Student: The binder covers a patch of helices, strands and loops, rich in lysine and arginine, on a CMP/dCMP deaminase zinc-binding protein from the Bacteroidota/Chlorobiota group.

The target sequence is: MEEDLRYMRKAILLAEGNLKSLDGGPFGCVIVKDGKVLSAEANTVNRDCDPTAHAEMNAIRKAAKILESTDLAGCVLYTSGEPCSMCLSAIYWSNIKQVFYGNTRSDAQWAGFADEYVFDQLQSESNEQDITFERLAEKQAIRAFKQWVDLARSKVDNNTTGTD

The starting 74-residue minibinder is: SPGARRALLAYFLRRMFAHVDELARKYGLSPDVTDWYKRLGASFLEDADTEADFQAVKAFVREKIEAYADYHRR

The two are predicted to dock like this:
């Protein structure tokens, strides 16, 4: 759509700006709702010393603050490069259902970014992964979830039974 | 009308470019960087219909320039 192409060009322009700023890799992202730009961000990994400060992460955080909500349903995300596994997960957590992208993960790999490594690791068997995992203190850790469930049940019971 | 919209955009662009030039002088931005921020402002003014829209884009461009200048002060 012509409107979508306009928003994509804004994301691409943001990515190009990083060639001058060196704030991070050349990635840009724009989030739109109801035909209005909510947020427009580039990668700031270097500037912010934050390995998670991808353009999509910055844009989602900013849009959520503007909407005063963790639910970004109805928003459209335009990104210059196909989201990595981290950003894709953040998109799911935010309830964004529509994404436009330019460069592929393969394009990013060609340019020297490690997108395919992370995807390959996530799909590998646990004994083949570079990250080791060990469960610890499970009986203590579950206590917060048990209290959370009890709080949620107490809230429902008060609403349905009239008891405090 | 098309003529009124073109005049409004021209008015917004003159003000945006003056804003960017002022910040460029304040922070010592190179001509190349200054030109890029002018392109950024122009791109986001495409959708501006009101003074409030213009002020939002102006604040957005200022924020980006100030972050750039802060990072490159060293």
């Amino acid at each position: 759509m012509e409107e979508d192409l306009r928003y994509m060009r804004k994301a691409i322009l943001l990515a190009e700006g990083n060639l001058k700023s060196l704030d991070g890799g050349p990635f840009g992202c724009v989030i739109v709702k109801d035909g209005k730009v909510l947020s427009a961000e580039a990668n700031t990994v270097n500037r912010d010393c934050d390995p998670t400060a991808h353009a999509e992460m910055n844009a989602i955080r900013k849009a959520a603050k503007i909407l005063e909500s963790t639910d970004l349903a109805g928003c459209v995300l335009y990104t210059s490069g196909e989201p990595c596994s981290m950003c894709l997960s953040a998109i799911y957590w935010s309830n964004i259902k529509q994404v436009f992208y330019g460069n592929t993960r393969s394009d990013a790999q060609w340019a020297g970014f490690a997108d395919e490594y992370v995807f390959d690791q996530l799909q590998s068997e646990s004994n083949e992964q570079d990250i080791t995992f060990e469960r610890l203190a499970e009986k203590q850790a579950i206590r917060a979830f048990k209290q959370w469930v009890d709080l949620a049940r107490s809230k429902v019971d008060n609403n349905t039974t009239g008891t405090d | 009308s098309p003529g009124a919209r073109r005049a409004l955009l021209a008015y917004f662009l003159r003000r945006m470019f003056a804003h960017v030039d002022e910040l460029a002088r304040k922070y010592g931005l190179s001509p190349d960087v200054t030109d890029w921020y002018k392109r950024l402002g122009a791109s986001f003014l495409e959708d501006a219909d009101t003074e409030a829209d213009f002020q939002a884009v102006k604040a957005f461009v200022r924020e980006k320039i100030e972050a750039y200048a802060d990072y490159h002060r060293r």

Tutor: It meets that surface mainly through its second and third helices. All structures and outcomes here are computed predictions, unverified by measurement. Each design is compared with the baseline, the best so far.

Student: The binder's Asp32, in helix 2, forms a salt bridge with target Lys20. Is binding preserved, improved or reduced following Asp32→Trp?

Tutor: Reduced, in the prediction. Tryptophan packs against Lys20, while binder Trp36 loses its contact there. Packing seems a poor replacement for the charge pair.

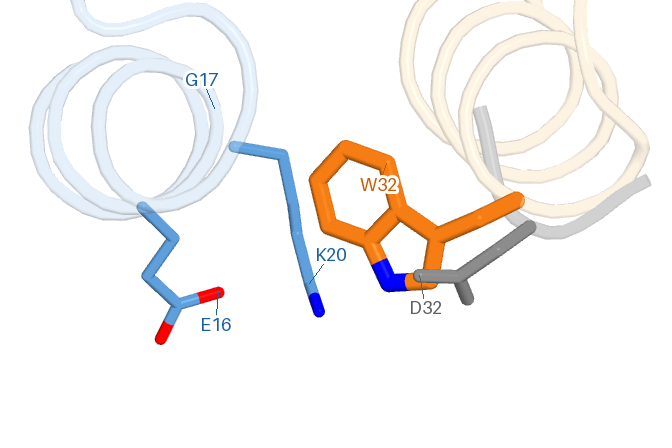
Asp32→Trp near target Glu16, Gly17 and Lys20, with the old side chain gray, the new one orange and target residues blue. Each close-up shows one of several predicted models, with close polar atoms joined by dashes; only those that persist from model to model count as bonds in the text.

Student: His72, in helix 3, rests on target Ser21 and hydrogen-bonds to its backbone. What does His72→Tyr do to affinity?

Tutor: It lowers predicted affinity. Tyrosine adds hydrogen bonds to target Leu22 and Asp23, but binder Tyr71 loses contact with Asp23. The larger ring may displace its neighbor.

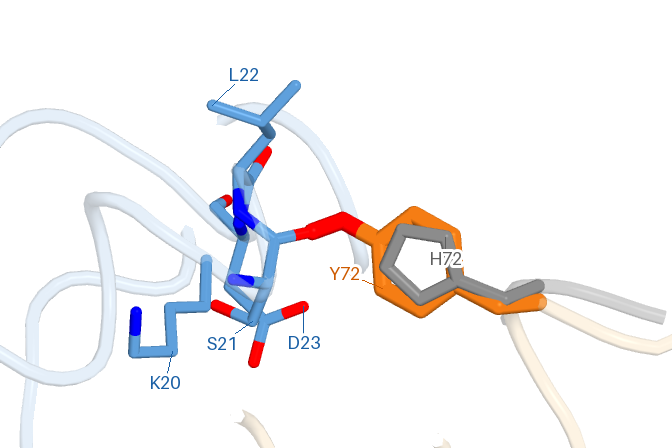
His72→Tyr beside target Ser21, Leu22 and Asp23.

Student: Val33 only grazes target Lys20. Would Val33→Asn bind less well than the baseline?

Tutor: No, about as well, by prediction. Asparagine also just brushes Lys20, while binder Trp36 trades its Lys20 contact for a hydrogen bond to target Leu13's backbone. Valine stays.

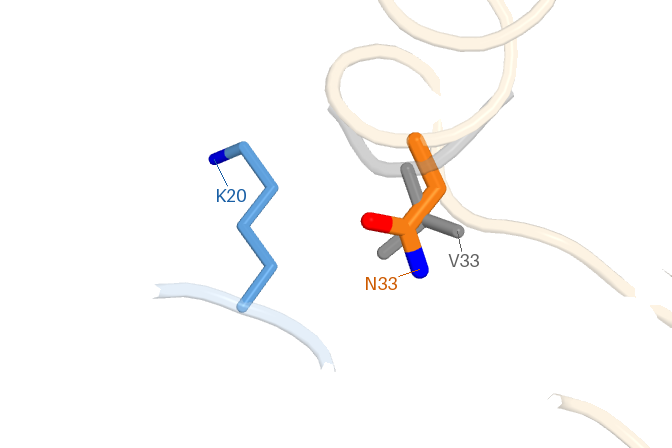
Val33→Asn beside target Lys20.

Student: Glu63 pairs with target Lys62. Is binding preserved, improved or reduced with Glu63→Tyr?

Tutor: Predicted binding is reduced. Tyrosine hardly reaches target Arg47, which probably cannot repay the lost salt bridge.

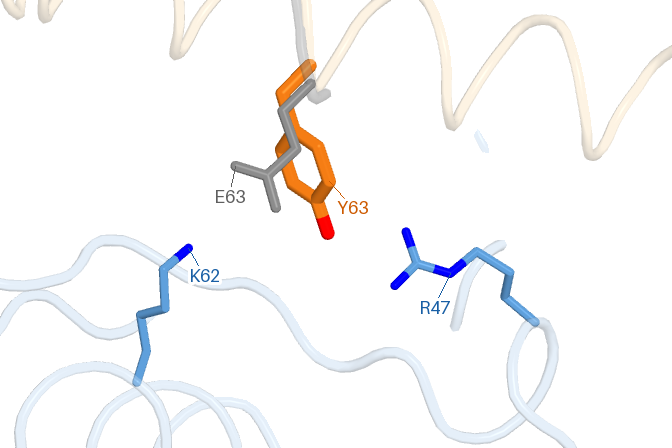
Glu63→Tyr with target Arg47 and Lys62.

Student: Glu46 bridges target Arg6 and Lys10, and Ala67 skims target Arg47. How does Glu46→Arg + Ala67→Leu affect affinity?

Tutor: Predicted affinity falls sharply. Leu67 packs on Arg47, but Arg46 finds no lasting partner. A positive charge facing two others is the likely problem, though the substitutions aren't separated.

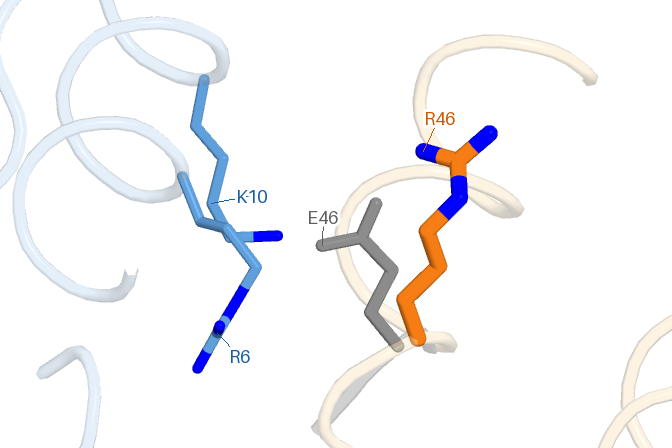
Glu46→Arg with target Arg6 and Lys10.

Student: Arg39 pairs with target Glu16, and Asp53 lightly touches target Lys36. Would Arg39→Ala + Asp53→Met bind less well?

Tutor: Yes, far less well in the model, which cannot place the binder reliably. Two charges that complement the target disappear together, so neither substitution can be singled out.

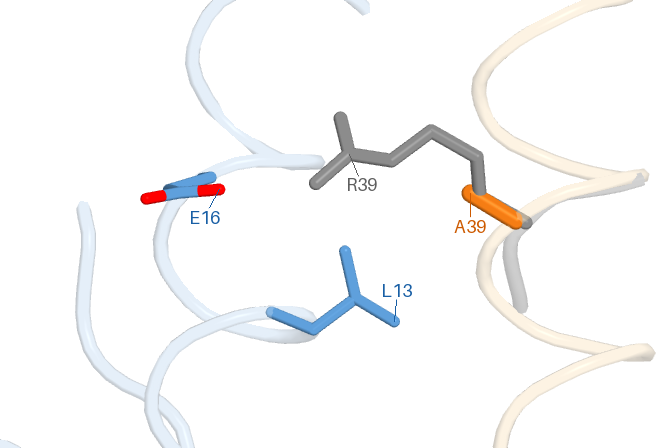
Arg39→Ala, laid onto the earlier design's pose, near target Leu13 and Glu16.

Student: Phe60 lies against target Ala40. Is binding preserved, improved or reduced if Arg39 again gives up its partner, in Arg39→Met + Phe60→Leu?

Tutor: Preserved, by prediction, so the baseline stands. Met39 grazes target Leu13, Leu60 still covers Ala40, and binder Leu40 gains contact with target Leu14. The Glu16 salt bridge appears dispensable here, so its loss alone may not explain the previous result.

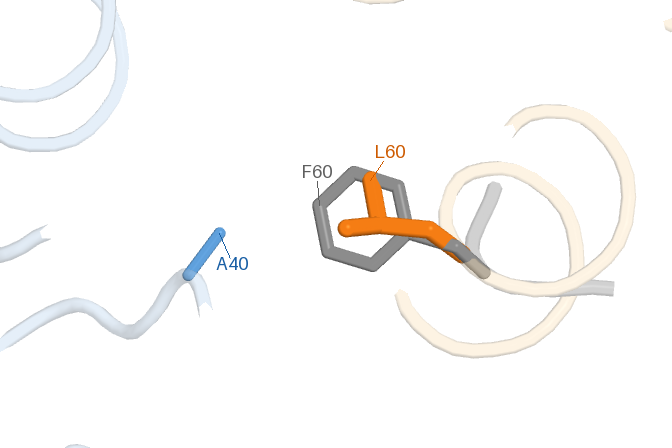
Phe60→Leu against target Ala40.

Student: Back to Glu46 and its bridges to target Arg6 and Lys10. What does Glu46→Tyr alone do to affinity?

Tutor: It reduces the computed affinity. Tyrosine leans on Arg6 but forms neither bridge. Both replacements at this position suggest that negative charge matters.

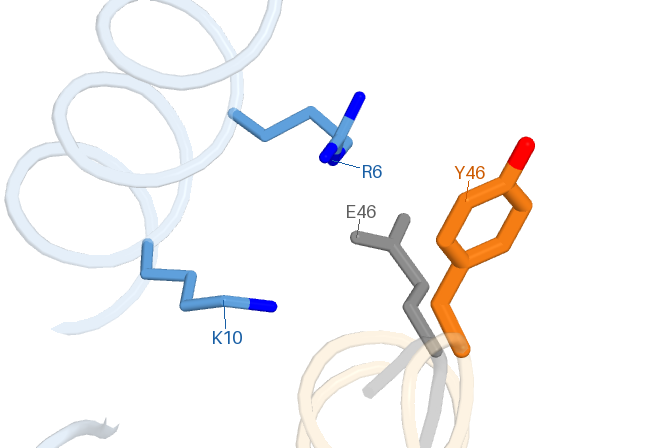
Glu46→Tyr with target Arg6 and Lys10.

Student: Phe44 packs against target Lys10, Val37 and Ala40, and Tyr68 against target Ser21. Would Phe44→Glu + Tyr68→Thr bind less well?

Tutor: Yes, predicted binding is far weaker, with no dependable arrangement of the complex. Two aromatic contacts go at once, and either loss could matter.

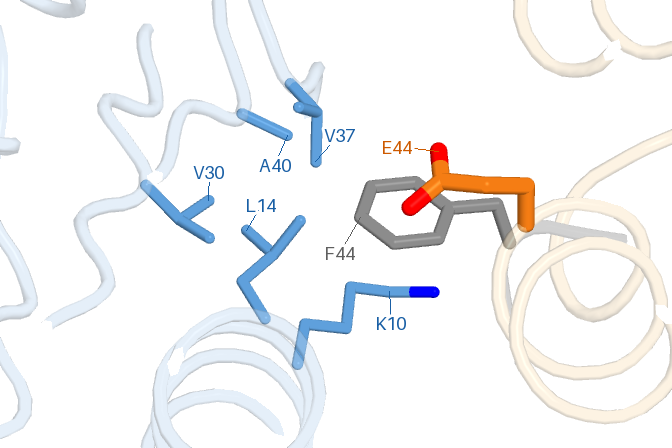
Phe44→Glu among target Lys10, Leu14, Val30, Val37 and Ala40.

Student: And changing only that phenylalanine, is binding preserved, improved or reduced with Phe44→Asp?

Tutor: Greatly reduced in the prediction, again without a credible pose. Despite target Lys10 nearby, this spot is largely nonpolar, and burying a carboxylate there is probably costly.

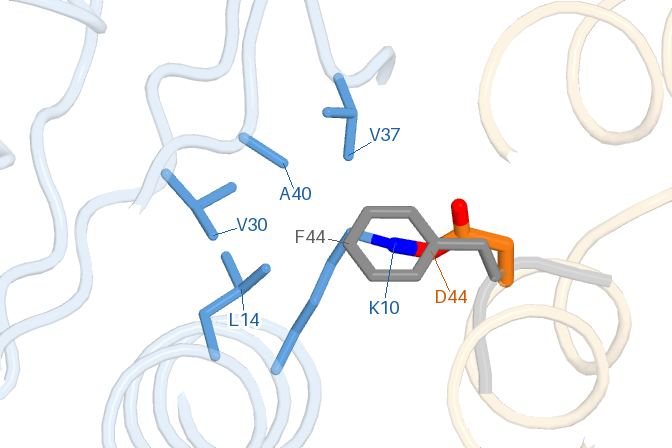
Phe44→Asp among target Lys10, Leu14, Val30, Val37 and Ala40.

Student: Trp36 lies across target Leu13, Gly17 and Lys20. What does Trp36→Tyr do to affinity?

Tutor: It raises predicted affinity, and this becomes the baseline. Tyrosine keeps that packing and hydrogen-bonds to Leu13's backbone, while binder Leu40 reaches target Leu14. Glycine leaves room for a flat ring, and the smaller one may let the helices nestle together better.

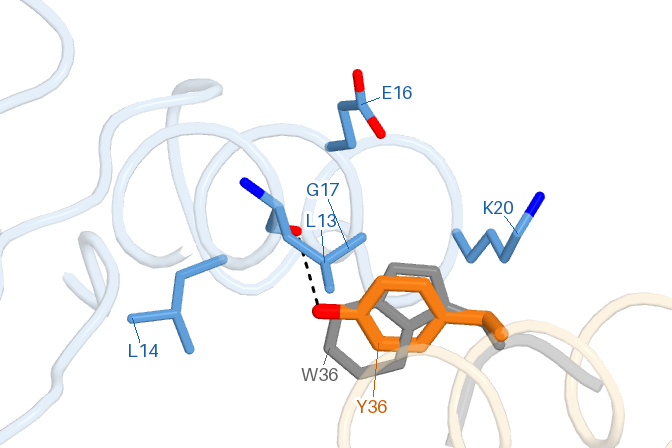
Trp36→Tyr near target Leu13, Gly17 and Lys20.

Student: With Tyr36 making those contacts, would Tyr36→Glu bind less well?

Tutor: Yes, much less well, the model predicts, and it settles on no clear pose. Glutamate could in principle pair with target Lys20, but probably cannot replace a ring covering Leu13 and Gly17.

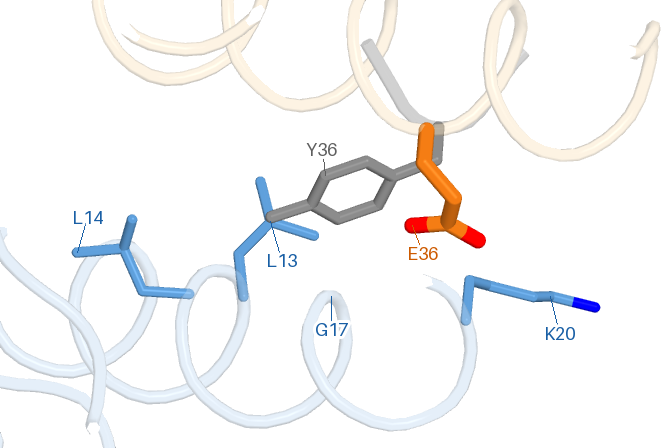
Tyr36→Glu near target Leu13, Gly17 and Lys20.

Student: Phe44 still sits on target Lys10, Val37 and Ala40. Is binding preserved, improved or reduced with the uncharged Phe44→Gln?

Tutor: Predicted binding is severely reduced, and the binder's placement is uncertain. Since a neutral amide fares badly too, the lost hydrophobic ring likely matters beyond any charge penalty.

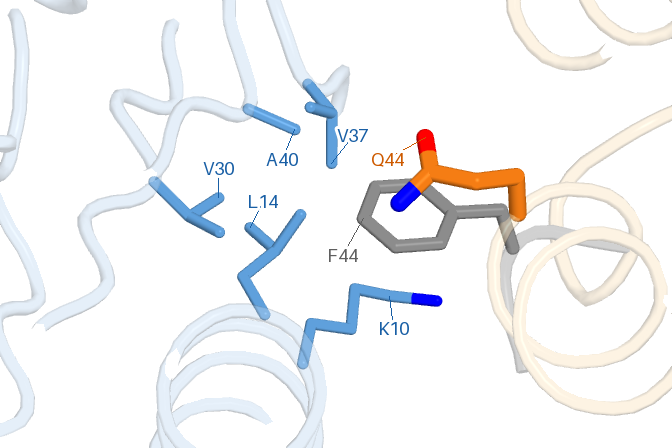
Phe44→Gln among target Lys10, Leu14, Val30, Val37 and Ala40.

Student: Ala67 scarcely meets target Arg47, while His72 packs and hydrogen-bonds at target Ser21. What does Ala67→Asn + His72→Gln do to affinity?

Tutor: Predicted affinity rises, and both join Tyr36 in the baseline. Asn67 packs on Arg47, Gln72 keeps the backbone hydrogen bond without the packing, and binder Arg74 gains a hydrogen bond to Arg47's backbone. A firmer hold around Arg47 may be the reason, but the credit can't be divided.

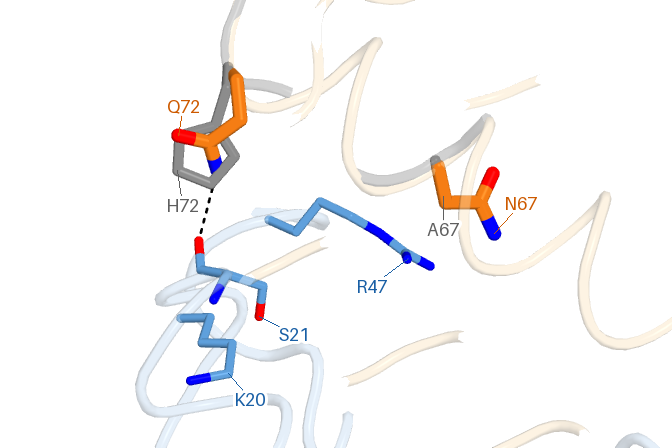
His72→Gln and Ala67→Asn with target Lys20, Ser21 and Arg47.

Student: Asn67 and Tyr71 both touch target Arg47, and Tyr71 also covers target Asp23. Would Asn67→Tyr + Tyr71→Asp bind less well?

Tutor: Yes, far less well, as modelled. Tyr67 hydrogen-bonds to target Arg47 and Asp48, and binder Asp70 and Asp71 form salt bridges with Arg47. But Asp71 sits near the like-charged Asp23, and the hydrogen bonds from binder Gln72 and Arg74 vanish, as does Val33's packing on target Lys20. Repulsion, bulk at position 67, or both may outweigh the gains.

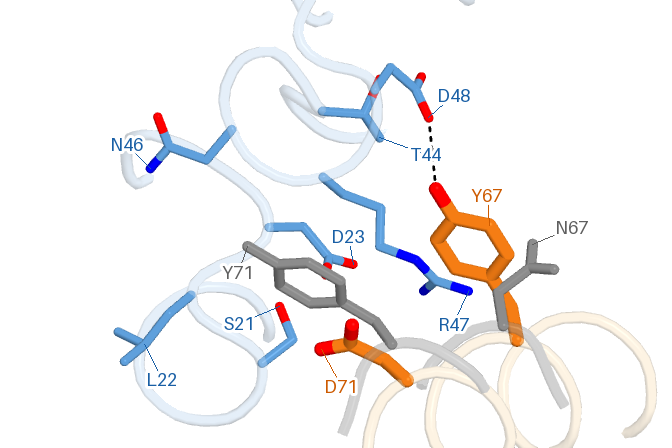
Tyr71→Asp and Asn67→Tyr near target Asp23, Arg47 and Asp48.

Student: With Tyr71 resting on target Asp23 and Arg47, is binding preserved, improved or reduced following Tyr71→Phe?

Tutor: Preserved, in the model. Phenylalanine keeps both contacts and adds target Asn46, suggesting that the hydroxyl contributes little. The baseline keeps tyrosine.

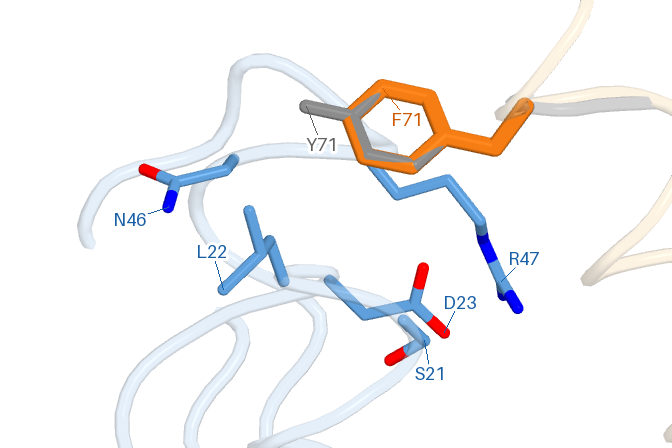
Tyr71→Phe with target Asp23, Asn46 and Arg47.

Student: The binder's Asp47, in a loop, pairs with target Arg6, and Phe60 packs on target Ala40. What does Asp47→Asn + Phe60→Tyr do to affinity?

Tutor: It lowers predicted affinity. Asn47 only brushes target Arg6 and Tyr7. Tyr60 keeps its packing and hydrogen-bonds to Ala40's backbone, but binder Lys64 loses its own bond there, and binder Leu40 leaves target Leu14. A salt bridge seems to be lost for a mere swap of hydrogen bonds, though either substitution could be responsible.

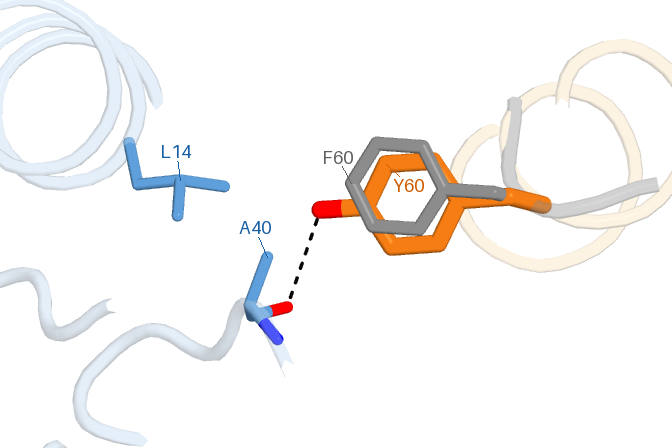
Phe60→Tyr near target Leu14 and Ala40.

Student: Which design is best overall?

Tutor: The one carrying Trp36→Tyr + Ala67→Asn + His72→Gln. It is predicted to bind far better than the start, with a confidently modelled interface.

Its sequence is: SPGARRALLAYFLRRMFAHVDELARKYGLSPDVTDYYKRLGASFLEDADTEADFQAVKAFVREKIENYADYQRR

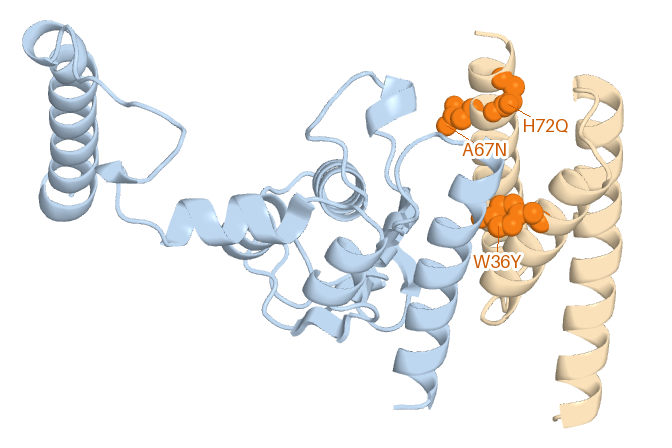
The final complex, with the target pale blue, the binder pale orange and side chains that differ from the start as orange spheres.

Student: So what does this target want from a binder?

Tutor: The predictions favor two aromatic anchors on the binder: Phe44 against target Lys10, Val37 and Ala40, and Tyr36 across target Leu13, Gly17 and Lys20. Around them they favor acidic residues: binder Asp32 facing Lys20, Glu46 facing Lys10, Glu63 facing Lys62 and, less certainly, Asp47 facing Arg6.

In helix 3, they favor Asn67 and Gln72 together, and accept either tyrosine or phenylalanine at 71. Binder positions 33, 39 and 60 appear to allow some variation.

They argue against small polar or acidic replacements for the anchors, trading those acidic residues for aromatic rings, tyrosine at 72 and, tentatively, like charges near target Arg6, Lys10 or Asp23. New contacts often fail to pay when they displace existing ones.